Mutating a minibinder against a streptococcal phosphoprotein phosphatase

A phenylalanine on one strand of the target, a phosphoprotein phosphatase from Streptococcus, lay against the first helix of a 67-residue minibinder. Beside it, the target's N-terminal strand paired with the binder's second strand. Nothing was measured at the bench: every structure and outcome here came from computational prediction.

Target sequence: MIKIKYIESIKGTSKENEDVVSFNDNCCWIIDGATDVFDSTSQIGITVSKYVNELSNELRLLCNNQKNLDVIMTQAVSNVTSKYLKSIDFSEEFFAKLPTFSFIICRQLGYKFEYLLLGDCYLILNGKTITDKRITEFSKNNQLKLLNSLSVNTNIDSKDRLAIFRETRLKANQSNGYPIGSMSPKSISYAKKGIIPINEVKTFMLMTDGYFNSYNSSKSLVENSRSIISNNQIDIIYGKKDDASVLEGILI

Starting binder: MRRKGPLTRREKRILRRIVEALKRGRIPKATDEEKDLAEKYGIVIENYENGTRIEFPDDFDEEELRD

Structure prediction before any mutation:
């Protein structure tokens, strides 16, 4: 049985926190909503923050020990999508302009620690880090393009930054792109599954990339969080301070 | 910082309500007395300008909150 020890979510510079970290009696999860770079989610009456919170609320209702995690997550996505769309028969380009997200869901099931993950959230256990690196190449390419732009002047034009991010976002769930959670329930088919024997897991952590990127394992979570909160520097690549979230749990 | 002893029925009800609100992702509406009770039991709820931190005691057992 997972016992929750620590939960923290820290909003960055965006108007709303687009991270969620939560749990129910059976499961815990972390969700990292991606920035609305097309400024298009309002057209269907949603924001990224609203979407990830509604998705988390569905998980509170649906997570149990009887169904597979991918079935649960697929149903949660389907339930939220049906509130805003009358059909799911749309292109991946259409869904790329709607909320997308990274996530990890985990639970203890008997003598097993189970997880489902998609995108660049981080599971840390036994000194090991588990994540989905399929998006990494595309994040690095964005960084290179922005660094090349910066070589011309001291600042990156917001229109140039936005164009770069839009180009990458349109590759979401495409054959020449990267897998990620989207409002299409089919996106969950890309999620990675894992099972670890319970005797190999004493404590674990879930982190969004905003927490993980500065995480120092030599410091307590409180100390790490204080460092994140006190750091007012704006990331020159993204032009903002990211949301940062963490959960720590222990297994019996 | 652990609680002083066995919980009364009233204290159990207050803590159950707080725990259930936290499970739903909500900051519980609680009096200063109720927040003080949560902290003495070892539940830390920090709500600051840009975020929320929640800590549970190592020996937290929800069954202790049931009658």
């Amino acid at each position: 049985m997972i016992k929750i020890k620590y939960i923290e979510s820290i909003k960055g510079t965006s108007k709303e926190n687009e991270d969620v970290v939560s749990f129910n009696d059976n499961c815990c999860w972390i969700i990292d909503g991606a920035t609305d770079v097309f400024d298009s989610t309002s057209q269907i009456g949603i924001t990224v923050s609203k979407y990830v919170n509604e998705l988390s609320n569905e998980l509170r209702l649906l997570c149990n020990n009887q169904k597979n995690l991918d079935v649960i997550m697929t149903q949660a996505v389907s339930n939220v999508t049906s509130k805003y769309l009358k059909s799911i028969d749309f292109s991946e380009e259409f869904f790329a302009k709607l909320p997308t997200f990274s996530f990890i869901i985990c639970r203890q099931l008997g003598y097993k620690f189970e997880y489902l993950l998609l995108g660049d959230c981080y599971l840390i256990l036994n000194g090991k880090t588990i994540t989905d690196k399929r998006i990494t190449e595309f994040s690095k390419n964005n960084q290179l393009k922005l660094l090349n732009s910066l070589s011309v002047n001291t600042n990156i034009d917001s229109k140039d930054r936005l164009a770069i991010f839009r180009e990458t976002r349109l590759k979401a769930n495409q054959s020449n792109g990267y897998p990620i959670g989207s409002m299409s329930p089919k996106s969950i088919s890309y999620a990675k599954k894992g099972i670890i024997p319970i005797n190999e897991v004493k404590t674990f952590m879930l982190m969004t990339d905003g927490y993980f990127n500065s995480y120092n394992s030599s410091k307590s979570l409180v100390e790490n969080s204080r460092s994140i909160i006190s750091n007012n520097q704006i990331d020159i690549i993204y032009g903002k301070k990211d949301d940062a979230s963490v959960l720590e749990g222990i297994l019996i | 910082m652990r609680r002083k002893g066995p919980l009364t029925r009233r204290e159990k009800r207050i803590l159950r309500r707080i725990v259930e609100a936290l499970k739903r992702g909500r900051i519980p509406k609680a009096t200063d007395e109720e927040k003080d009770l949560a902290e003495k039991y070892g539940i830390v709820i920090e709500n600051y300008e840009n975020g929320t931190r929640i800590e549970f005691p190592d020996d937290f057992d929800e069954e202790e909150l049931r009658d």

Binder N50, T52, I54 and F56 made backbone hydrogen bonds to target K11, S9, I7 and K5, respectively, while binder K23 rested on the phenylalanine, F23. Each mutant was built on and compared with the baseline, the best design so far, which was initially the starting binder.

The first mutant was Y48F/P57L. Binder Y48, in the first strand, had hydrogen-bonded to target E8 and leaned on I229, while loop residue P57 only grazed target K5. Compared with the baseline, the pair produced looser predicted binding. F48 kept I229 but lost the bond to E8, and L57 added no firm contact. The missing hydroxyl was a plausible cause, though losing the proline's rigidity could also have mattered.

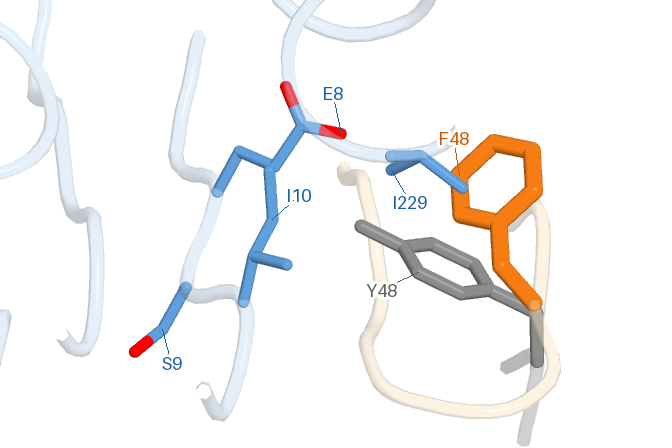
Y48F beside target E8 and I229, with the old side chain gray, the new one orange and target residues blue. Here and below, any dashes link polar atoms that lie close in one sampled model; some don't hold up in repeat predictions, and the text doesn't count them.

K23R replaced the binder lysine that lay on target F23 and formed a salt bridge with D25. This mutant's modelled binding was weaker than the baseline's. Arginine kept both interactions. Binder R24 lost a backbone hydrogen bond to target R60, but other bonds appeared, so the contacts gave no clear explanation.

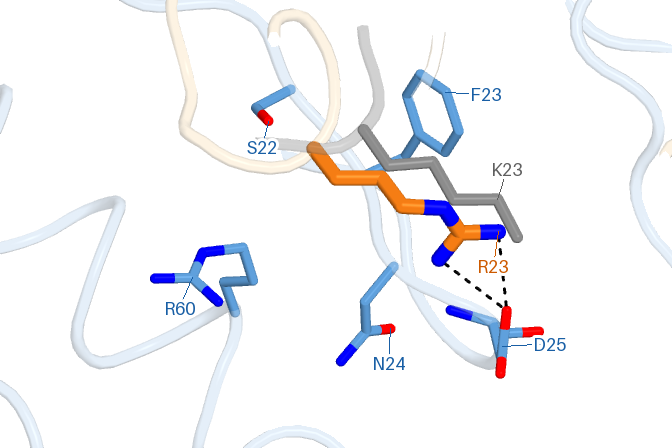
K23R near target F23 and D25.

R53F changed a second-strand arginine of the binder that lay across target Y6 and E8. Following the mutation, the complex showed impaired binding in the prediction. The ring kept both neighbours and reached target V222 and S225, but the hydrogen bonds from binder Y48 to target E8 and binder T52 to target S9 disappeared. The extra packing seemed to come at the expense of strand pairing.

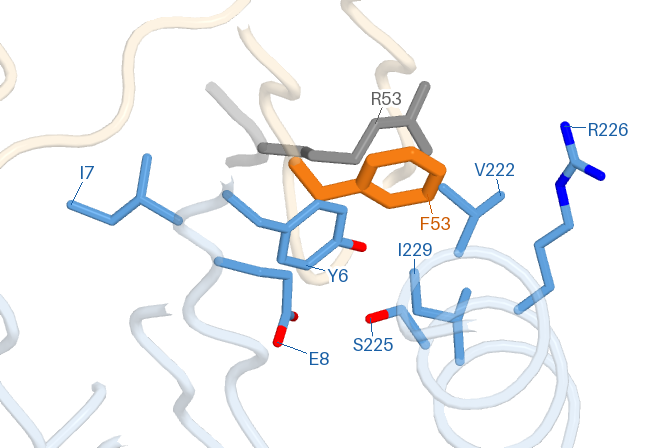
R53F among target Y6, E8, V222 and S225.

T52S/R53Y altered the same arginine and its neighbour, binder T52, whose backbone paired with target S9. Introduced together, the mutations severely compromised the predicted affinity. The binder could no longer be placed reliably, leaving no new contacts to read. Serine favors strands less than threonine does, and tyrosine lacks arginine's charge, so either might have contributed.

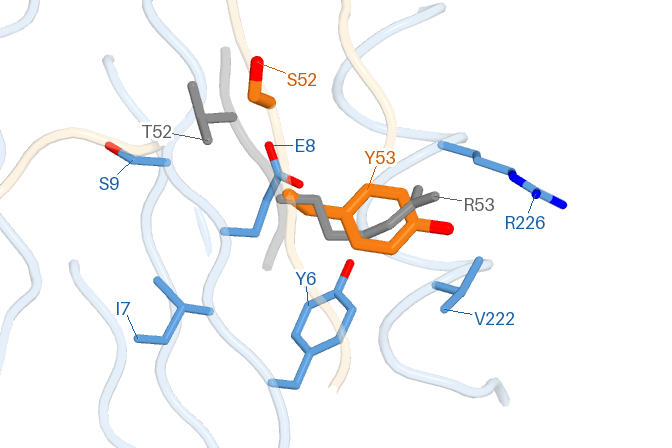
T52S/R53Y along target Y6, I7, E8 and S9.

Evaluated G51A, at the start of the binder's second strand, where glycine had brushed target S9 and I10. Predicted verdict: a large loss. No dependable bound arrangement emerged. Glycine can adopt backbone angles that are costly for alanine, and the turn into this strand may have needed them.

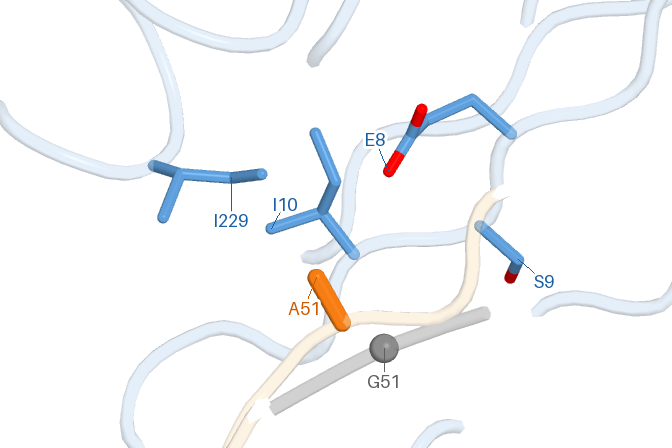
G51A near target S9 and I10.

I27F put a ring on a binder loop residue that had no stable contact with the target. It was expected to leave binding about as it was, and was not kept. F27 reached target I7, E8, S9 and V21, and binder L22 and K23 gained backbone hydrogen bonds to target S22, while binder R24 lost its bond to target R60. Why the added contacts brought no benefit was unclear.

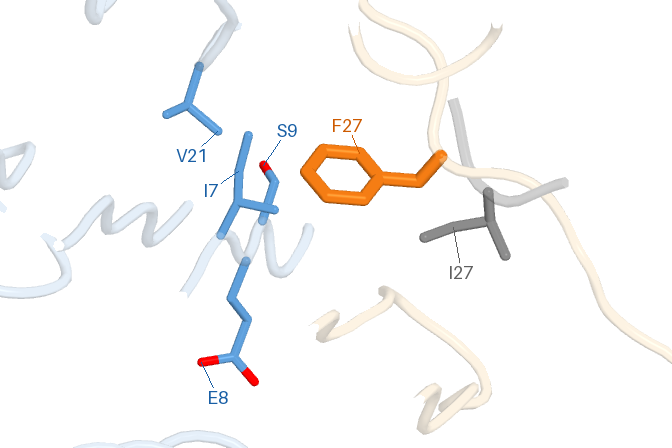
I27F with target I7, E8, S9 and V21, the old binder laid onto the new pose.

R53M swapped the binder arginine over target Y6 and E8 for a flexible, uncharged side chain. Relative to the baseline, it produced far looser computed binding, with no trustworthy placement on the target. Together with R53F, this suggested that hydrophobic packing could not replace arginine's charged tip, perhaps because acidic E8 lay alongside.

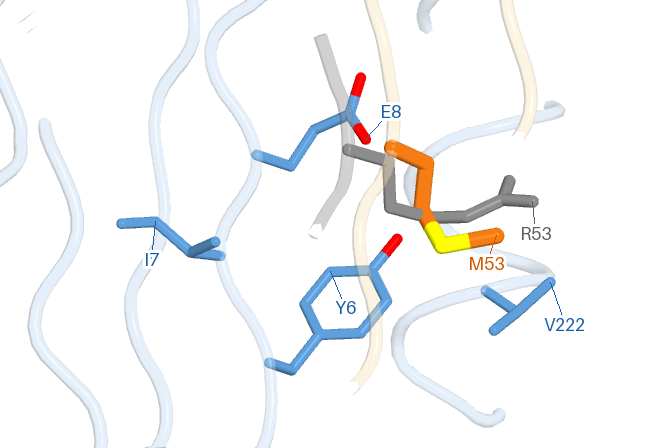
R53M beside target Y6, E8 and V222.

T52L/R53Y replaced the binder threonine paired with target S9 and the arginine over target Y6 and E8. Its predicted binding was much weaker than the baseline's, and the position of the binder was uncertain. Both mutants carrying R53Y had now fared badly, which fitted a need for arginine, although neither separated that from the loss of threonine.

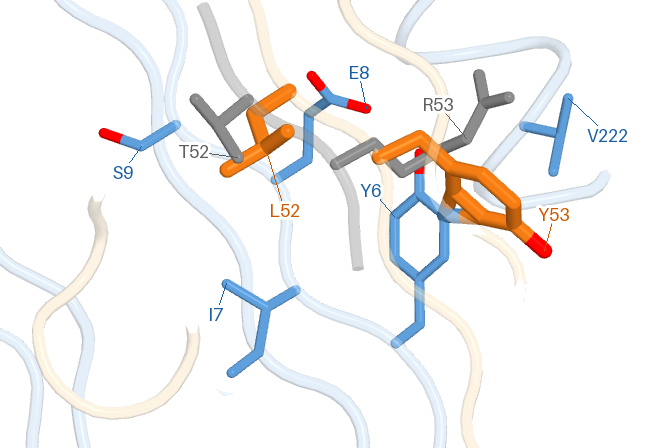
T52L/R53Y with target Y6, E8 and S9.

K23N/R53E removed two positive charges from the binder, one bridging to target D25 and one lying by target Y6 and E8. Following these mutations, the modelled complex showed greatly impaired binding. No reliable geometry remained. Asparagine cannot form a salt bridge, and glutamate might have been repelled by E8, but the two effects could not be told apart.

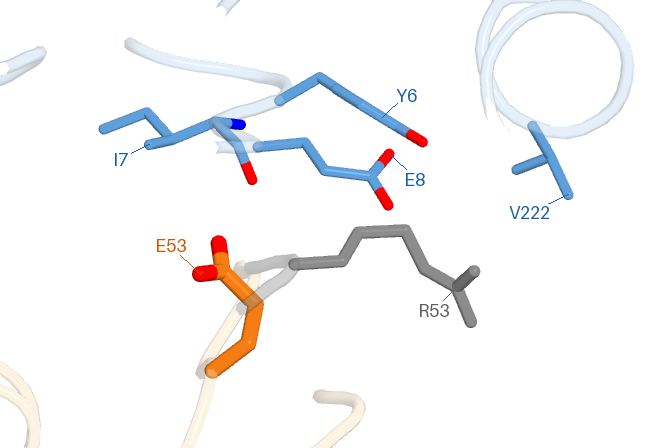
R53E near target Y6 and E8, the mutant laid onto the earlier design's pose.

R24A/Y48F shortened binder R24, the first-helix residue with a backbone hydrogen bond to target R60, and removed the hydroxyl that binder Y48 offered to target E8. Together they gave a badly compromised predicted affinity, and the binder found no convincing position. The shared Y48F hinted again that the hydroxyl mattered, but it was never tested alone.

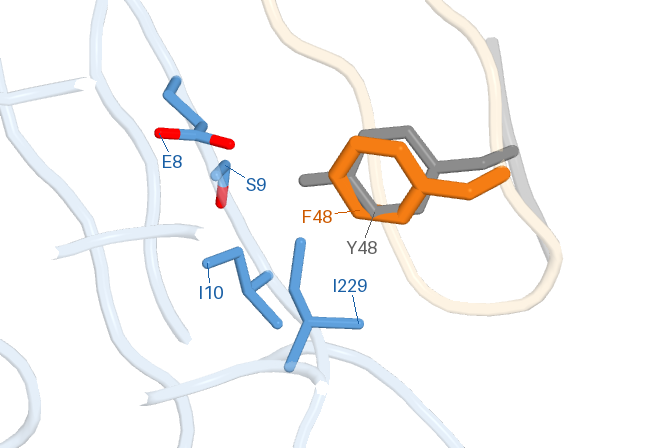
Y48F with target E8, S9, I10 and I229.

Evaluated Y48P/T52S, affecting the binder tyrosine that touched target E8 and I229 and the threonine paired with target S9. Computed verdict: a heavy loss. The complex was too uncertain to inspect. Proline lacks a backbone amide hydrogen and probably disrupted the first strand, though serine may have added to the damage.

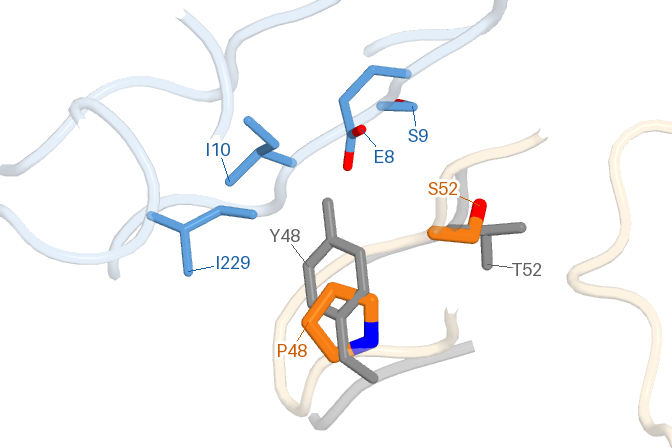
Y48P/T52S near target E8, S9 and I229.

L37I changed a residue in the binder's second helix that made no lasting contact with the target. It was expected to improve binding, and became the baseline. I37 also stayed off the interface, yet binder L22 now packed against target I7, and binder L22 and K23 made backbone hydrogen bonds to target S22. The bond from binder R24 to target R60 was lost, so it appeared dispensable. Repacking within the binder may have seated the first helix better, although the same shifts had accompanied I27F without a gain.

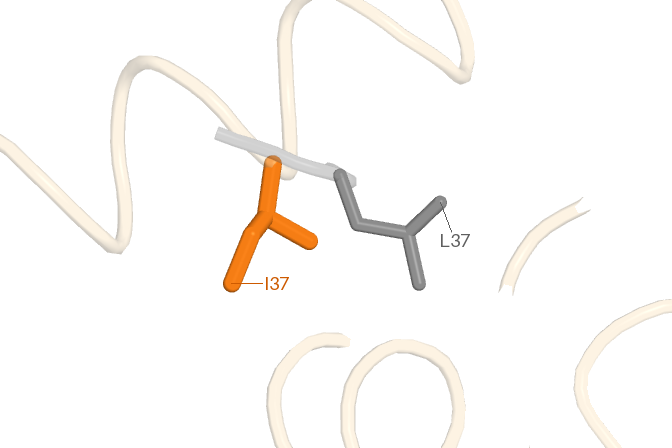
L37I, with no target residue close enough to be drawn.

I43V, made on the L37I baseline, trimmed a binder loop residue with no persistent target contact. Compared with that baseline, it produced looser predicted binding. Valine likewise stayed clear of the target, and the only change was that binder R53 no longer sat near the like charge of target R226. That did not explain the loss; poorer packing inside the binder was one possibility.

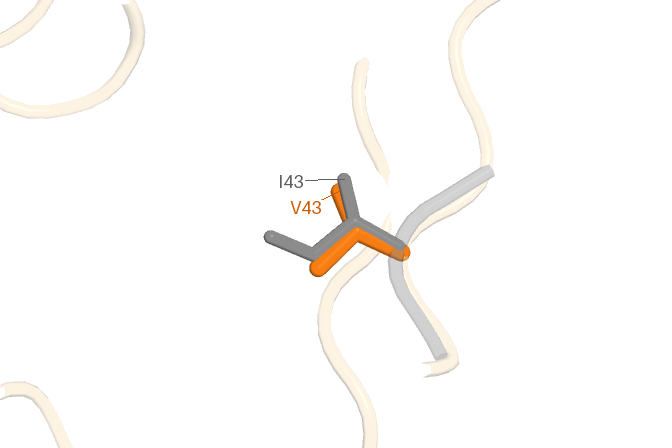
I43V, with no target residue near enough to appear.

I27F/N47Q came next. In this baseline, binder I27 already rested on target I7, E8 and S9, while N47, in the binder's first strand, had no regular target partner. The mutant's modelled binding was stronger than the baseline's, and both mutations were carried forward with L37I. F27 extended its contacts to target V21, and Q47 stayed off the interface. Binder V19 also met target F23, and binder D58 met target I250. The larger ring plausibly filled the space between target I7 and V21, but I27F alone had been neutral earlier, so the gain could have depended on N47Q, the L37I background or both.

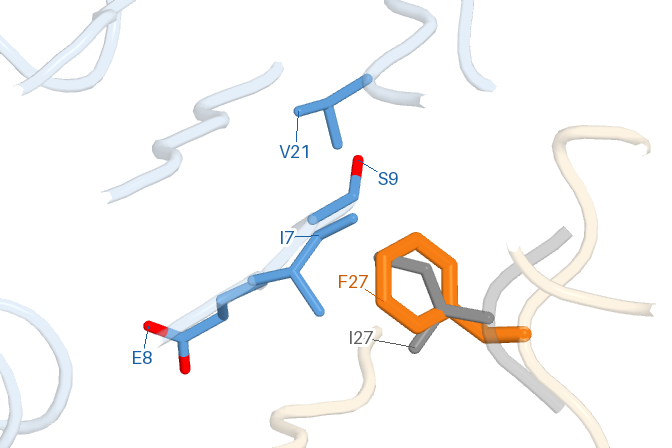
I27F against target I7, E8, S9 and V21.

K23E/F56W changed both parts of the interface. Binder K23 had touched target S22, F23 and N24 and bridged to D25, while binder F56 lay on target I4 and paired with K5. Following the mutations, predicted binding was severely impaired. E23 put a negative charge beside D25, and although W56 spread over target I4 through I7, binder V19, L22 and D58 lost their packing against target F23, I7 and I250. Charge repulsion was a likely cause, and the bulkier tryptophan may also have displaced the helix.

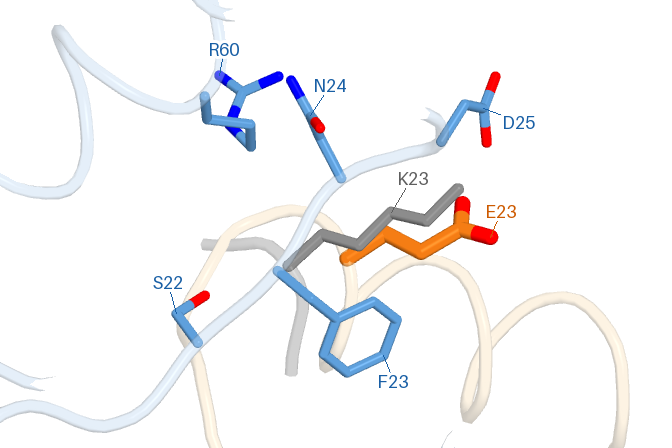
K23E beside target F23, N24 and D25.

R24Y/D58F made two charged binder residues aromatic. R24 had lain against target R60 despite their like charges, and loop residue D58 had bridged to target K5 and touched I250. Introduced into the baseline, the pair compromised the computed affinity. Y24 hydrogen-bonded to R60 and F58 kept I250, but the salt bridge was gone, as was the contact of binder V19 with target F23. Those losses may have outweighed any relief from repulsion.

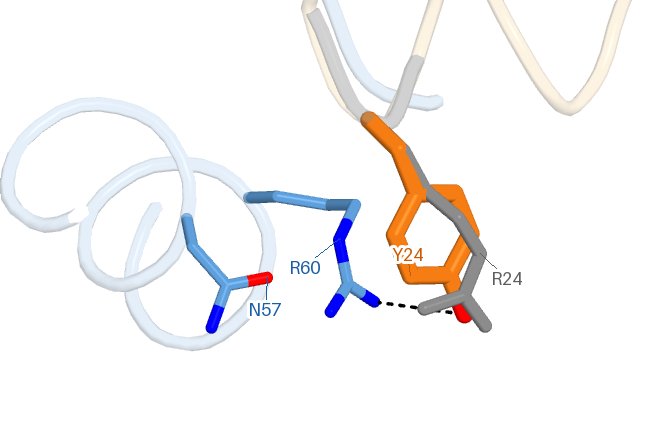
R24Y near target N57 and R60.

Evaluated G25D/I54Q. Binder G25, in the loop after the first helix, had only skimmed target V20, S22 and N53, and binder I54 had paired with target I7. Predicted verdict: a large loss. The new aspartate hydrogen-bonded to target S22 and S56 and bridged to R60, and Q54 kept the strand pairing. However, binder V19 came away from target F23, and binder L22 lost its hold on target I7 and S22. Replacing glycine may have strained the end of the helix, or polar glutamine may have unsettled hydrophobic packing.

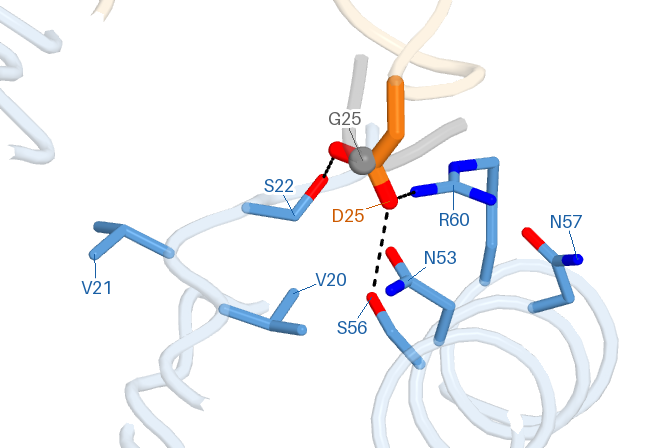
G25D among target S22, S56 and R60.

The best design overall was L37I/I27F/N47Q. It was predicted to bind far better than the starting binder, with a confidently modelled interface.

Final binder: MRRKGPLTRREKRILRRIVEALKRGRFPKATDEEKDIAEKYGIVIEQYENGTRIEFPDDFDEEELRD

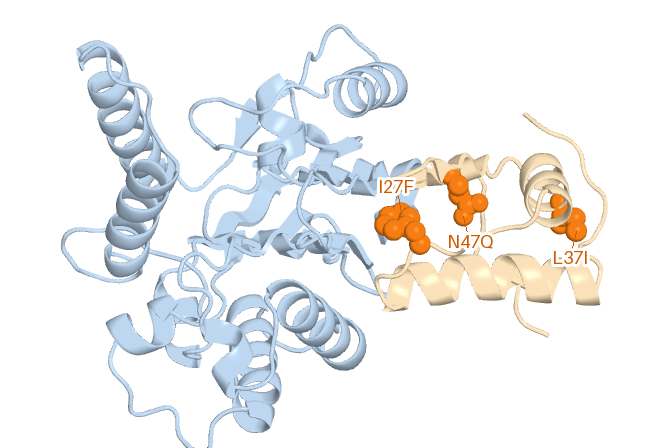
The whole final complex, with the target pale blue, the binder pale orange and the side chains that differ from the start as orange spheres.

The predictions favored a binder that paired its backbone at positions 50, 52, 54 and 56 with the target's N-terminal strand, while hydrophobic V19 and L22 covered target F23. They preferred lysine at binder position 23, even over arginine, to bridge to target D25, along with arginine at 53 over target Y6 and E8 and glycine at 51. Evidence from paired mutations also supported tyrosine at binder position 48 for target E8, aspartate at 58 for target K5, and phenylalanine at 27, accompanied by glutamine at 47, for target I7 and V21. Away from the interface, isoleucine was preferred at binder positions 37 and 43.

The predictions disfavored uncharged replacements for binder R53 and, less certainly, acidic residues facing target D25 or E8, proline in the binder's first strand, and changes to binder G25, T52, I54 or F56. Added contacts did not pay off in mutants that also lost strand pairing or helix packing against target F23.